Antibody Fv substitutions against a RimI-like acetylase

The target is a ribosomal protein S18 acetylase RimI-like enzyme from Actinomycetes, possibly a single domain of it. The site spans helices, strands and loops in its C-terminal half. All structures and outcomes here are computed, and none is measured.

Target sequence: MQRIRPLTATDLETPTFLALLREAAGQSDAELKRLIAEALPRLENTGIVQDGEVLAFVSFSSDAAGTTIEYLAVDESQRGRNLGTALIRHVCERYPSLPVVAETDDDAVGFYRRLGFDVSPAPTDARWPDRRRYRCVLPALSEG

Starting Fv: VH: EVQLVESGGGLIQPGGSLRLSCVVSGFLFDFHNMSWIRQAPGKGLEWVSVITFVDKVNYADSVKGRFTISRDSSQNTLYLQMNSLRAEDTAVYYCAREDGPFSAWGQGTLVTVSS VL: DIQMTQSPSPLSASVGDRVTITCQASQDIGKFLNWYQQKPGKAPKLLIHDATNLHAGVPSRFSGSGSGTDFTFTISSLQPEDIATYYCQQDWNRRVTFGGGTKVEIK

Predicted complex (target, then binder):
Amino acid sequence: MQRIRPLTATDLETPTFLALLREAAGQSDAELKRLIAEALPRLENTGIVQDGEVLAFVSFSSDAAGTTIEYLAVDESQRGRNLGTALIRHVCERYPSLPVVAETDDDAVGFYRRLGFDVSPAPTDARWPDRRRYRCVLPALSEG
Amino acid sequence: EVQLVESGGGLIQPGGSLRLSCVVSGFLFDFHNMSWIRQAPGKGLEWVSVITFVDKVNYADSVKGRFTISRDSSQNTLYLQMNSLRAEDTAVYYCAREDGPFSAWGQGTLVTVSS
Amino acid sequence: DIQMTQSPSPLSASVGDRVTITCQASQDIGKFLNWYQQKPGKAPKLLIHDATNLHAGVPSRFSGSGSGTDFTFTISSLQPEDIATYYCQQDWNRRVTFGGGTKVEIK
């Protein structure tokens, strides 16, 4: 049975989560350990979990300007099952008065655009200087 | 498997109102953007309206203020409320599931606006 | 709104001919361009998505290419069942727009 829920410290240590984080962050295993220890605890980390395995997750934070998606990944075997859409819906419903913002690349921009995010060019990310970047914004659910 | 079935079309006088329905099955309705697309007799395709998976809506300028898209997830039904109908609204109205492209279409329902 | 311009319209060709239809967007839309086939009295049917990707079950004689503002749809060898009107459509943003259509007829 699949469940959308906050990820626990135990979930963040599983091999399936590590594979998803590697996909989302594109960094070495040493850096992934640092992300789990230092960055992810400052974020809200929500996953779709089945039988103890993390099938998809989103990491996000919110401030007065909006909700920012930092990481989003769906296990490749689970693609086409709407897991990414379910996670984005969760983010929208978590902070309904705030827009949702993501920055991404050519590989993922289609996902955000098809969900109705407004897409525009973004500055090059120093971590990946040769890749086109996009800013994706979904307006708040509530009109404030 | 995937099915979209429109209904509610018919003949109506200018200024009248009509509500179209589209009953869907074979997919998770709440997880998809849904659109209405119309085609006047002998003419091309024209997008009318979309409702996103988070119920944000958008409309073509030609129908804005007159048409309202909505959905009822408990009934797996998409709606198009059409008010202040005009002769130029005469068309076959299709509902379609949007997965980027419009990957699934109904067979359409004809709306004729004529005095 | 993003304008989509198709040409030619209409188009007459013989069975076995290579048929080419072009579509131009009024702005850069990346690869977010789809192609549909519509036979008389029927709903449109998706053939190609994201400029180049064949939809499941679509015969390999259909293909698409292009990015940015200029896109091409090709039928490598026209068959009698390919008589239809073909539409391009951009989904760069939620205010999607269609090309005017290209009616393909057999000479």
């Amino acid at each position: 049975m699949q469940r959308i829920r906050p990820l626990t410290a135990t979930d963040l240590e599983t091999p399936t989560f590590l594979a998803l984080l590697r996909e989302a962050a594109g960094q070495s295993d040493a850096e992934l350990k640092r992300l789990i220890a230092e960055a992810l605890p400052r974020l809200e980390n929500t996953g779709i979990v089945q039988d103890g395995e993390v099938l998809a997750f989103v990491s996000f934070s919110s401030d007065a300007a909006g909700t920012t998606i930092e990481y989003l990944a769906v296990d490749e075997s689970q693609r086409g099952r709407n897991l990414g859409t379910a996670l984005i819906r969760h983010v929208c419903e978590r902070y309904p008065s705030l827009p949702v913002v993501a920055e991404t690349d050519d590989d993922a921009v289609g996902f955000y655009r098809r969900l109705g995010f407004d897409v525009s060019p973004a500055p090059t990310d120093a971590r990946w200087p040769d890749r086109r970047r996009y800013r994706c914004v979904l307006p708040a659910l509530s009109e404030g | 498997e995937v099915q979209l079935v429109e209904s509610g079309g018919g003949l109506i006088q200018p200024g009248g109102s009509l509500r179209l329905s589209c009953v869907v099955s074979g997919f998770l309705f709440d997880f998809h953007n849904m659109s209405w697309i119309r085609q006047a007799p002998g003419k091309g395709l024209e997008w009318v309206s979309v409702i996103t998976f988070v119920d944000k809506v958008n409309y073509a300028d030609s129908v804005k203020g007159r048409f309202t898209i909505s959905r009822d997830s408990s009934q797996n039904t998409l709606y198009l409320q059409m008010n202040s109908l005009r002769a130029e609204d005469t068309a076959v109205y299709y509902c379609a599931r949007e997965d980027g492209p419009f990957s699934a279409w109904g067979q359409g329902t004809l709306v004729t606006v004529s005095s | 709104d993003i304008q989509m311009t198709q040409s030619p319209s209409p188009l007459s060709a013989s069975v076995g001919d290579r048929v080419t239809i072009t579509c131009q967007a009024s702005q850069d839309i990346g690869k977010f361009l789809n192609w549909y086939q519509q036979k008389p009295g029927k709903a449109p049917k998706l053939l190609i998505h994201d400029a180049t990707n064949l939809h499941a079950g679509v015969p390999s004689r259909f293909s698409g290419s292009g990015s940015g503002t200029d896109f091409t749809f090709t039928i490598s060898s026209l068959q009698p069942e390919d008589i239809a009107t073909y539409y391009c459509q951009q989904d760069w943003n939620r205010r999607v727009t269609f090309g005017g259509g290209t009616k393909v007829e057999i000479k």

Numbering is sequential along each chain, not by an antibody scheme. Binder positions are marked VH or VL, and other residues belong to the target. Initially, VH faces Thr85, Arg89 and Leu115, while VL faces Arg113, Asp118 and Val119. Each design modifies the incumbent, the best design so far, and is compared with it.

1. VH Phe31Val, Phe53Leu and Gly100Arg reduce predicted binding, and the starting Fv remains the incumbent. Originally, VH Phe31 (CDR-H1) rests on Asn82, Thr85 and Ala86, and VH Phe53 (CDR-H2) on Thr85, Ile88, Arg89 and Leu115. The variant has no reliable pose. Lost aromatic packing may contribute, as may a positive charge at VH 100 (CDR-H3), beside Arg113 and Arg114.

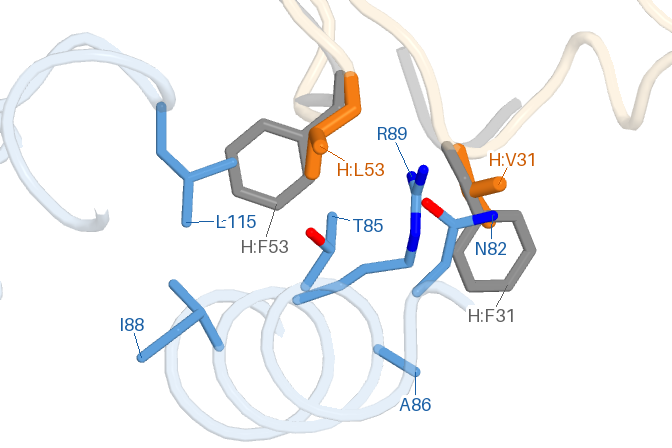
VH Phe53Leu and Phe31Val overlaid on the starting pose near Asn82, Thr85, Arg89 and Leu115, with old side chains gray, new ones orange and target residues blue. These views use one predicted model apiece and draw its polar contacts as dashes; the description keeps to bonds found in a majority of the models.

2. With VH Leu28Glu, VH Val54Ile and VL Trp92Ala, predicted affinity increases, giving a new incumbent. VH Ile54 (CDR-H2) keeps valine's contacts with Arg89 and Cys92 and also reaches the hydrophobic Leu138 and Leu141. VL Ala92 (CDR-L3) replaces tryptophan's packing on Val119 with a hydrogen bond between the backbones, suggesting that a small side chain allows closer approach. VH 28 only grazes Asn82 either way.

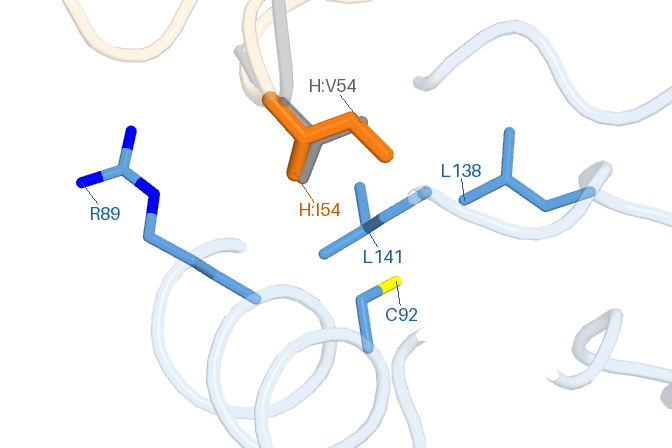
VH Val54Ile with Arg89, Cys92, Leu138 and Leu141.

3. VL Lys31Tyr and Arg94Ser strengthen the modelled interaction and are carried forward. VL 31 (CDR-L1) gives up a hydrogen bond to the Asp106 backbone and now brushes Arg132 and Tyr134. VL 94 (CDR-L3) loses its packing on Gly116 and Pro139 and its backbone hydrogen bond to Asp118. These contacts do not explain the gain.

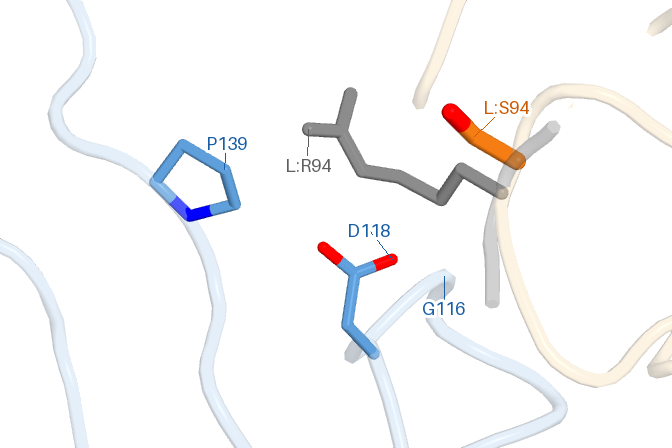
VL Arg94Ser with Gly116, Asp118 and Pro139.

4. VH Phe53Thr, VH Asp99Leu and VL Tyr31Pro score far below the incumbent and are discarded. VH Thr53 keeps a backbone hydrogen bond to Arg89 but none of phenylalanine's packing, perhaps being too small and polar for this patch. The pose shifts, and VH Phe31 leaves Thr85 and Ala86. The other substituted positions make only marginal contact before and after.

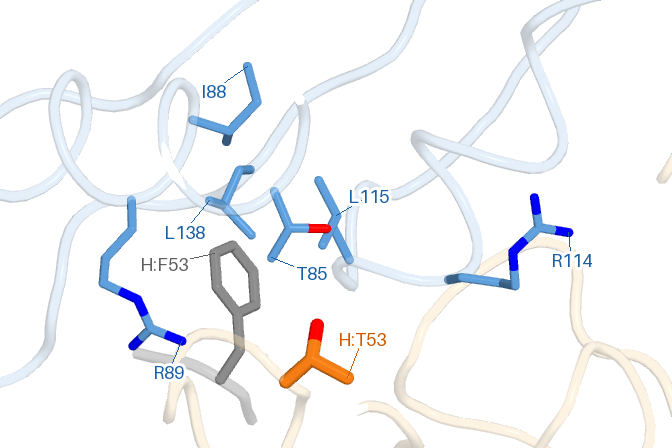
VH Phe53Thr with Thr85, Ile88, Arg89, Leu115 and Leu138.

5. After VH Phe53Ser, VL Phe32Lys and VL Ser94Glu, predicted affinity decreases sharply, so the incumbent stands. No dependable pose emerges. Besides the VH 53 ring, the design removes that of VL Phe32 (CDR-L1), which covers Val109, Arg113, Val119 and Tyr134. Lysine near Arg113 and glutamate near Asp118 could also cause repulsion.

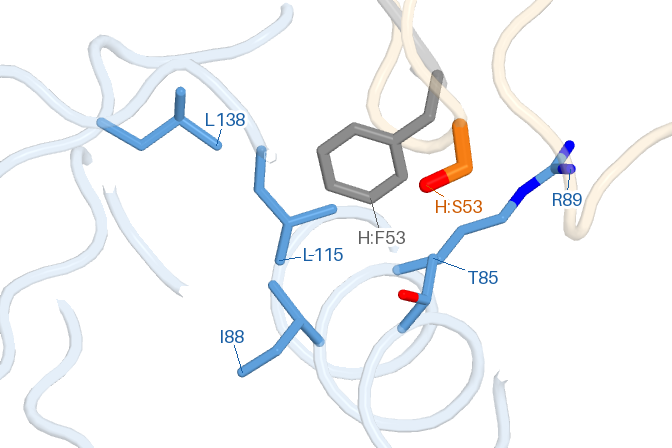
VH Phe53Ser with Thr85, Ile88, Arg89, Leu115 and Leu138.

6. Predicted binding is improved by VH Phe31Tyr, VH Thr52Trp and VL Gly30Ile, which join the incumbent. Previously idle positions now engage: VH Trp52 (CDR-H2) lies against Leu138 and Pro139, and VL Ile30 (CDR-L1) against Tyr134. The added nonpolar surface plausibly helps, although VH Phe53 loses Leu138 and VL Phe32 loses Tyr134. VH Tyr31 retains phenylalanine's contacts except Arg89.

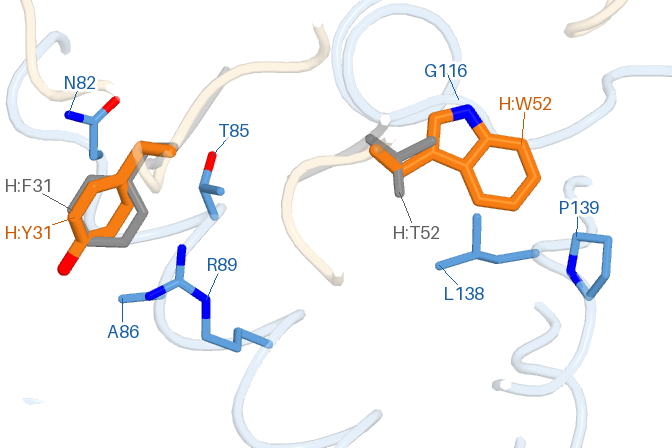
VH Phe31Tyr and Thr52Trp with Asn82, Thr85, Ala86, Leu138 and Pro139.

7. VH Phe53Trp and Lys56Val make the modelled interaction much weaker, and neither is kept. VH Trp53 hydrogen-bonds to Arg89 and the Leu115 backbone but stops packing on Leu115. VH Val56 (CDR-H2) settles against Leu141, which lysine only skims. Elsewhere, the Arg113 salt bridge with VL Asp50 gives way to one with VH Glu98. The larger ring may disturb the fit, though the mixed contact changes leave this uncertain.

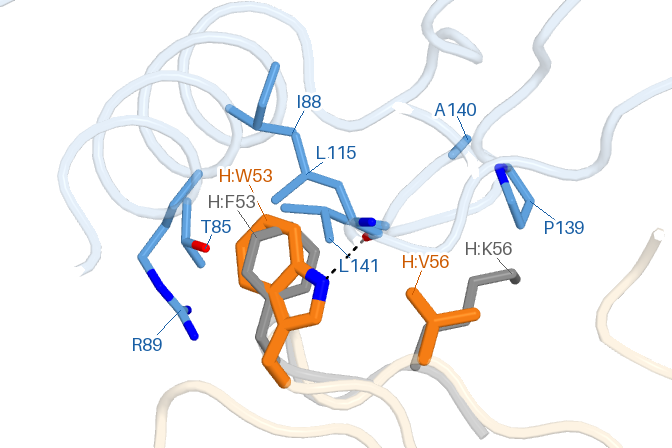
VH Phe53Trp and Lys56Val with Thr85, Arg89, Leu115 and Leu141.

8. VL Tyr31Phe, Phe32Tyr and Asn34Phe, all in CDR-L1, greatly reduce predicted binding and are dropped. VL Tyr32 keeps Arg113 and Val119 but loses Val109, where a hydroxyl may be unwelcome. VL 31 and 34 remain peripheral. The disturbance spreads: VL Ile30 leaves Tyr134, and VL Asp91 loses its salt bridge with Arg113.

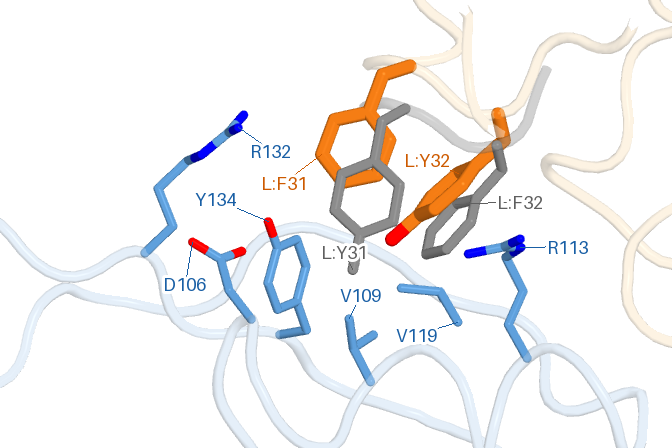
VL Phe32Tyr and Tyr31Phe with Val109, Arg113, Val119 and Tyr134.

9. The design with VH Phe53Ile and Gly100Asn scores above the incumbent and replaces it. VH Ile53 packs on Thr85 and Leu115 and holds Arg89 through a backbone hydrogen bond, giving up packing on Ile88 and Arg89. Its compact, nonpolar shape may make room for VH Trp52 and Ile54, which now also reach Leu115. VH Asn100 lies against Arg113, which glycine scarcely meets. These gains come as VH Tyr31 leaves Thr85 and Ala86.

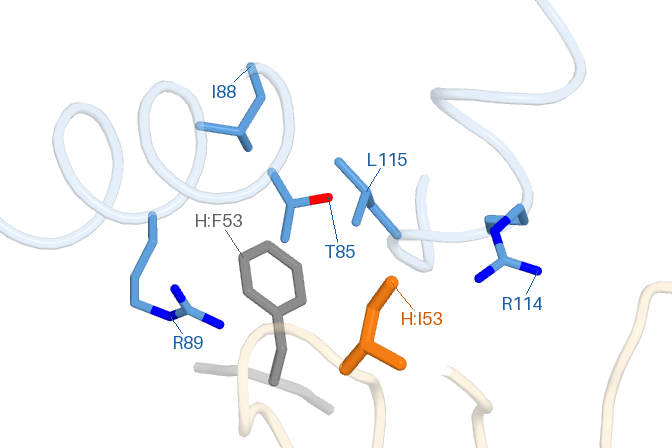
VH Phe53Ile with Thr85, Ile88, Arg89 and Leu115.

10. With VH Asn33Ser and Lys56Arg, predicted binding is essentially unchanged, and the incumbent stays. VH Ser33 (CDR-H1) preserves asparagine's hydrogen bond to the Arg114 backbone. VH Arg56 packs on Leu138 and Leu141, as lysine does, and adds a hydrogen bond to the Pro139 backbone. VH Ile54 loses Leu115, possibly offsetting that addition.

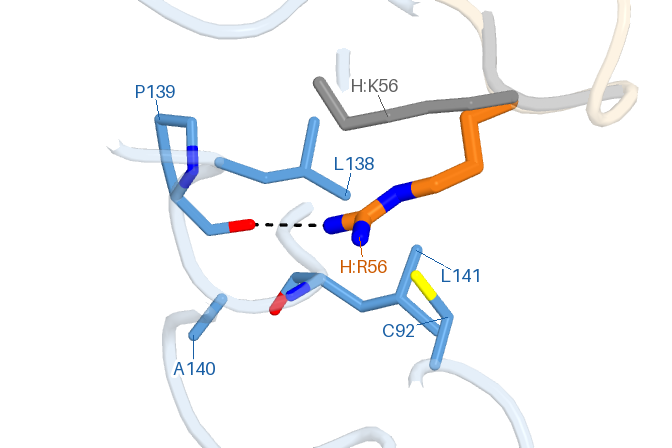
VH Lys56Arg with Leu138, Pro139 and Leu141.

11. VH Tyr31Asp, VH Lys56Arg and VL Asn93Lys increase predicted affinity and are adopted. VH Asp31 hydrogen-bonds to Asn82, replacing tyrosine's packing there and its backbone bond to Arg114. VL Lys93 (CDR-L3) lies against the oppositely charged Asp118, which asparagine hardly reaches, and hydrogen-bonds to the Val119 backbone. VH Arg56 repeats its contacts from design 10. Since that design is neutral, the accompanying substitutions probably matter.

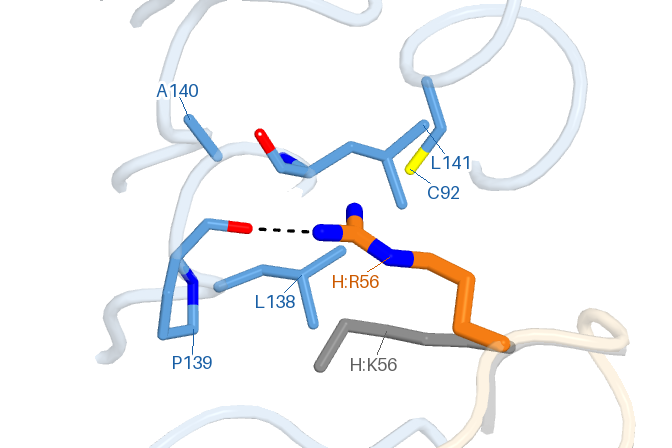
VH Lys56Arg beside Cys92, Leu138, Pro139 and Leu141.

12. The modelled interaction gets weaker with VH Ile54Val and VL Ile30Tyr, so both isoleucines stay. VH Val54 exchanges Leu138 for Arg89 and Cys92, and VL Tyr30 exchanges Arg132 for Val119. VL Tyr31 loses its contacts with Arg132 and Tyr134, perhaps displaced by the neighbouring ring. VH Asp31 also releases Asn82, and VH Asp55 approaches the like-charged Glu93.

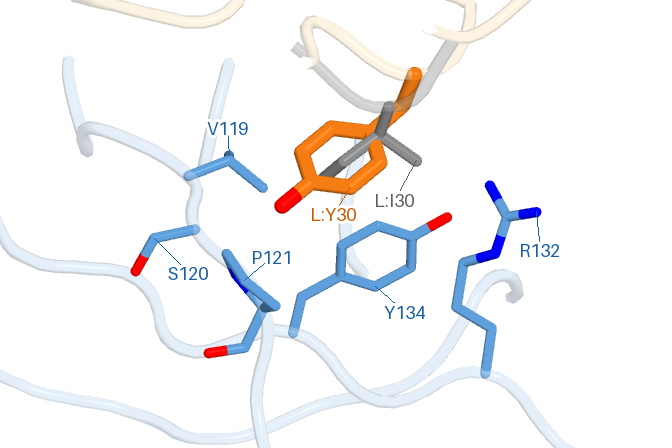
VL Ile30Tyr with Val119, Ser120, Pro121, Arg132 and Tyr134.

13. VH Asn33Ser, VL Asp91Gly and VL Val96Thr leave predicted affinity about level and are not retained. VH Ser33 now lacks the Arg114 hydrogen bond. At VL 91 (CDR-L3), a backbone hydrogen bond to Arg113 replaces the salt bridge, which therefore seems dispensable here. VL 96 makes no consistent contact in either form.

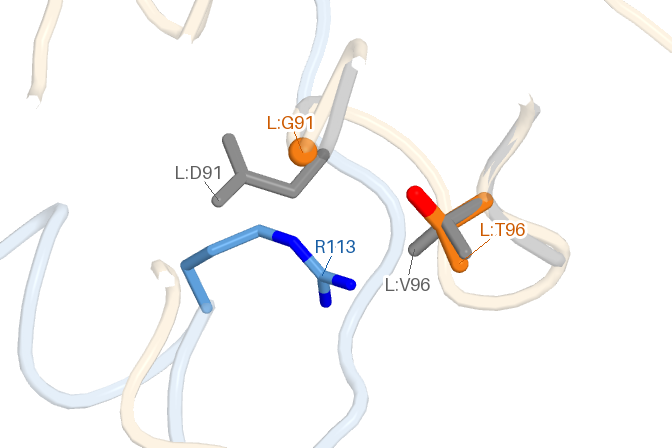
VL Asp91Gly and Val96Thr with Arg113.

14. VH Arg56Lys, VL Ala92Tyr and VL Ser94Asn score far below the incumbent, which stands. VH Lys56 loses arginine's packing on Leu138 and Leu141 and its Pro139 hydrogen bond. VL Tyr92 packs on Val119 but forfeits the backbone pairing, resembling the original tryptophan and again suggesting that bulk obstructs it. VL Asn94, like serine, contacts Gly116 and Asp118, but its backbone bond to Asp118 is gone.

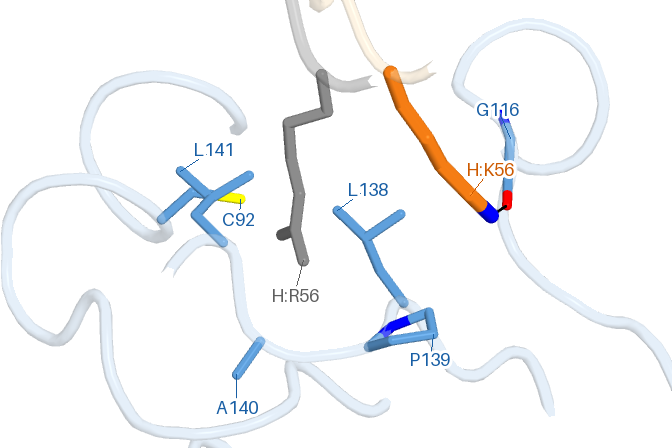
VH Arg56Lys with Gly116, Leu138, Pro139 and Leu141.

Design 11 is the best overall, with a confidently modelled interface and predicted binding far above that of the starting Fv.

Final Fv: VH: EVQLVESGGGLIQPGGSLRLSCVVSGFEFDDHNMSWIRQAPGKGLEWVSVIWIIDRVNYADSVKGRFTISRDSSQNTLYLQMNSLRAEDTAVYYCAREDNPFSAWGQGTLVTVSS VL: DIQMTQSPSPLSASVGDRVTITCQASQDIIYFLNWYQQKPGKAPKLLIHDATNLHAGVPSRFSGSGSGTDFTFTISSLQPEDIATYYCQQDAKSRVTFGGGTKVEIK

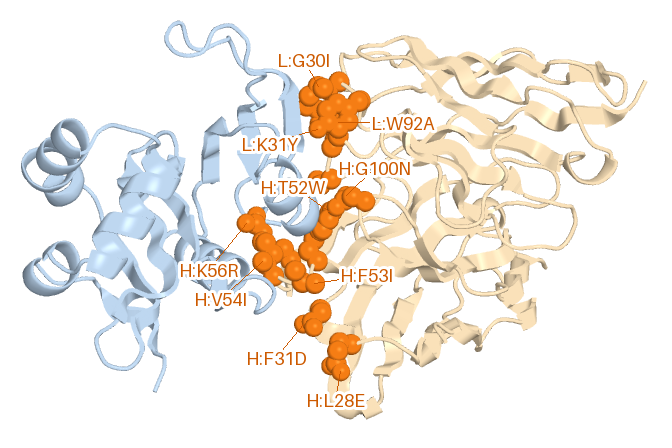
The final complex, with the target pale blue, the binder pale orange and side chains that differ from the start as orange spheres.

Because substitutions arrive in groups, individual preferences are inferences. The predictions favor hydrophobic CDR-H2 side chains around Leu115 and Leu138: VH Trp52, Ile53 and Ile54, with VH Arg56 reaching the Pro139 backbone. At VH 53, isoleucine or phenylalanine is preferred, while designs with leucine, threonine, serine or tryptophan all fare worse. VH Asp31, Asn33 and Asn100 supply hydrogen bonds to Asn82 and the Arg114 backbone.

In CDR-L1, the predictions favor VL Ile30 and Tyr31 against Arg132 and Tyr134, and VL Phe32 over Val109 and Val119. VL Asp50 and Asp91 pair with Arg113, although the latter appears replaceable. The Asp118–Val119 strand suits a small VL Ala92, a positive VL Lys93 and a hydrogen-bonding VL Ser94. They disfavor large rings at VL 92, tyrosine at VL 30, polar replacements for VL Phe32 and, more tentatively, like charges beside Arg113 or Asp118.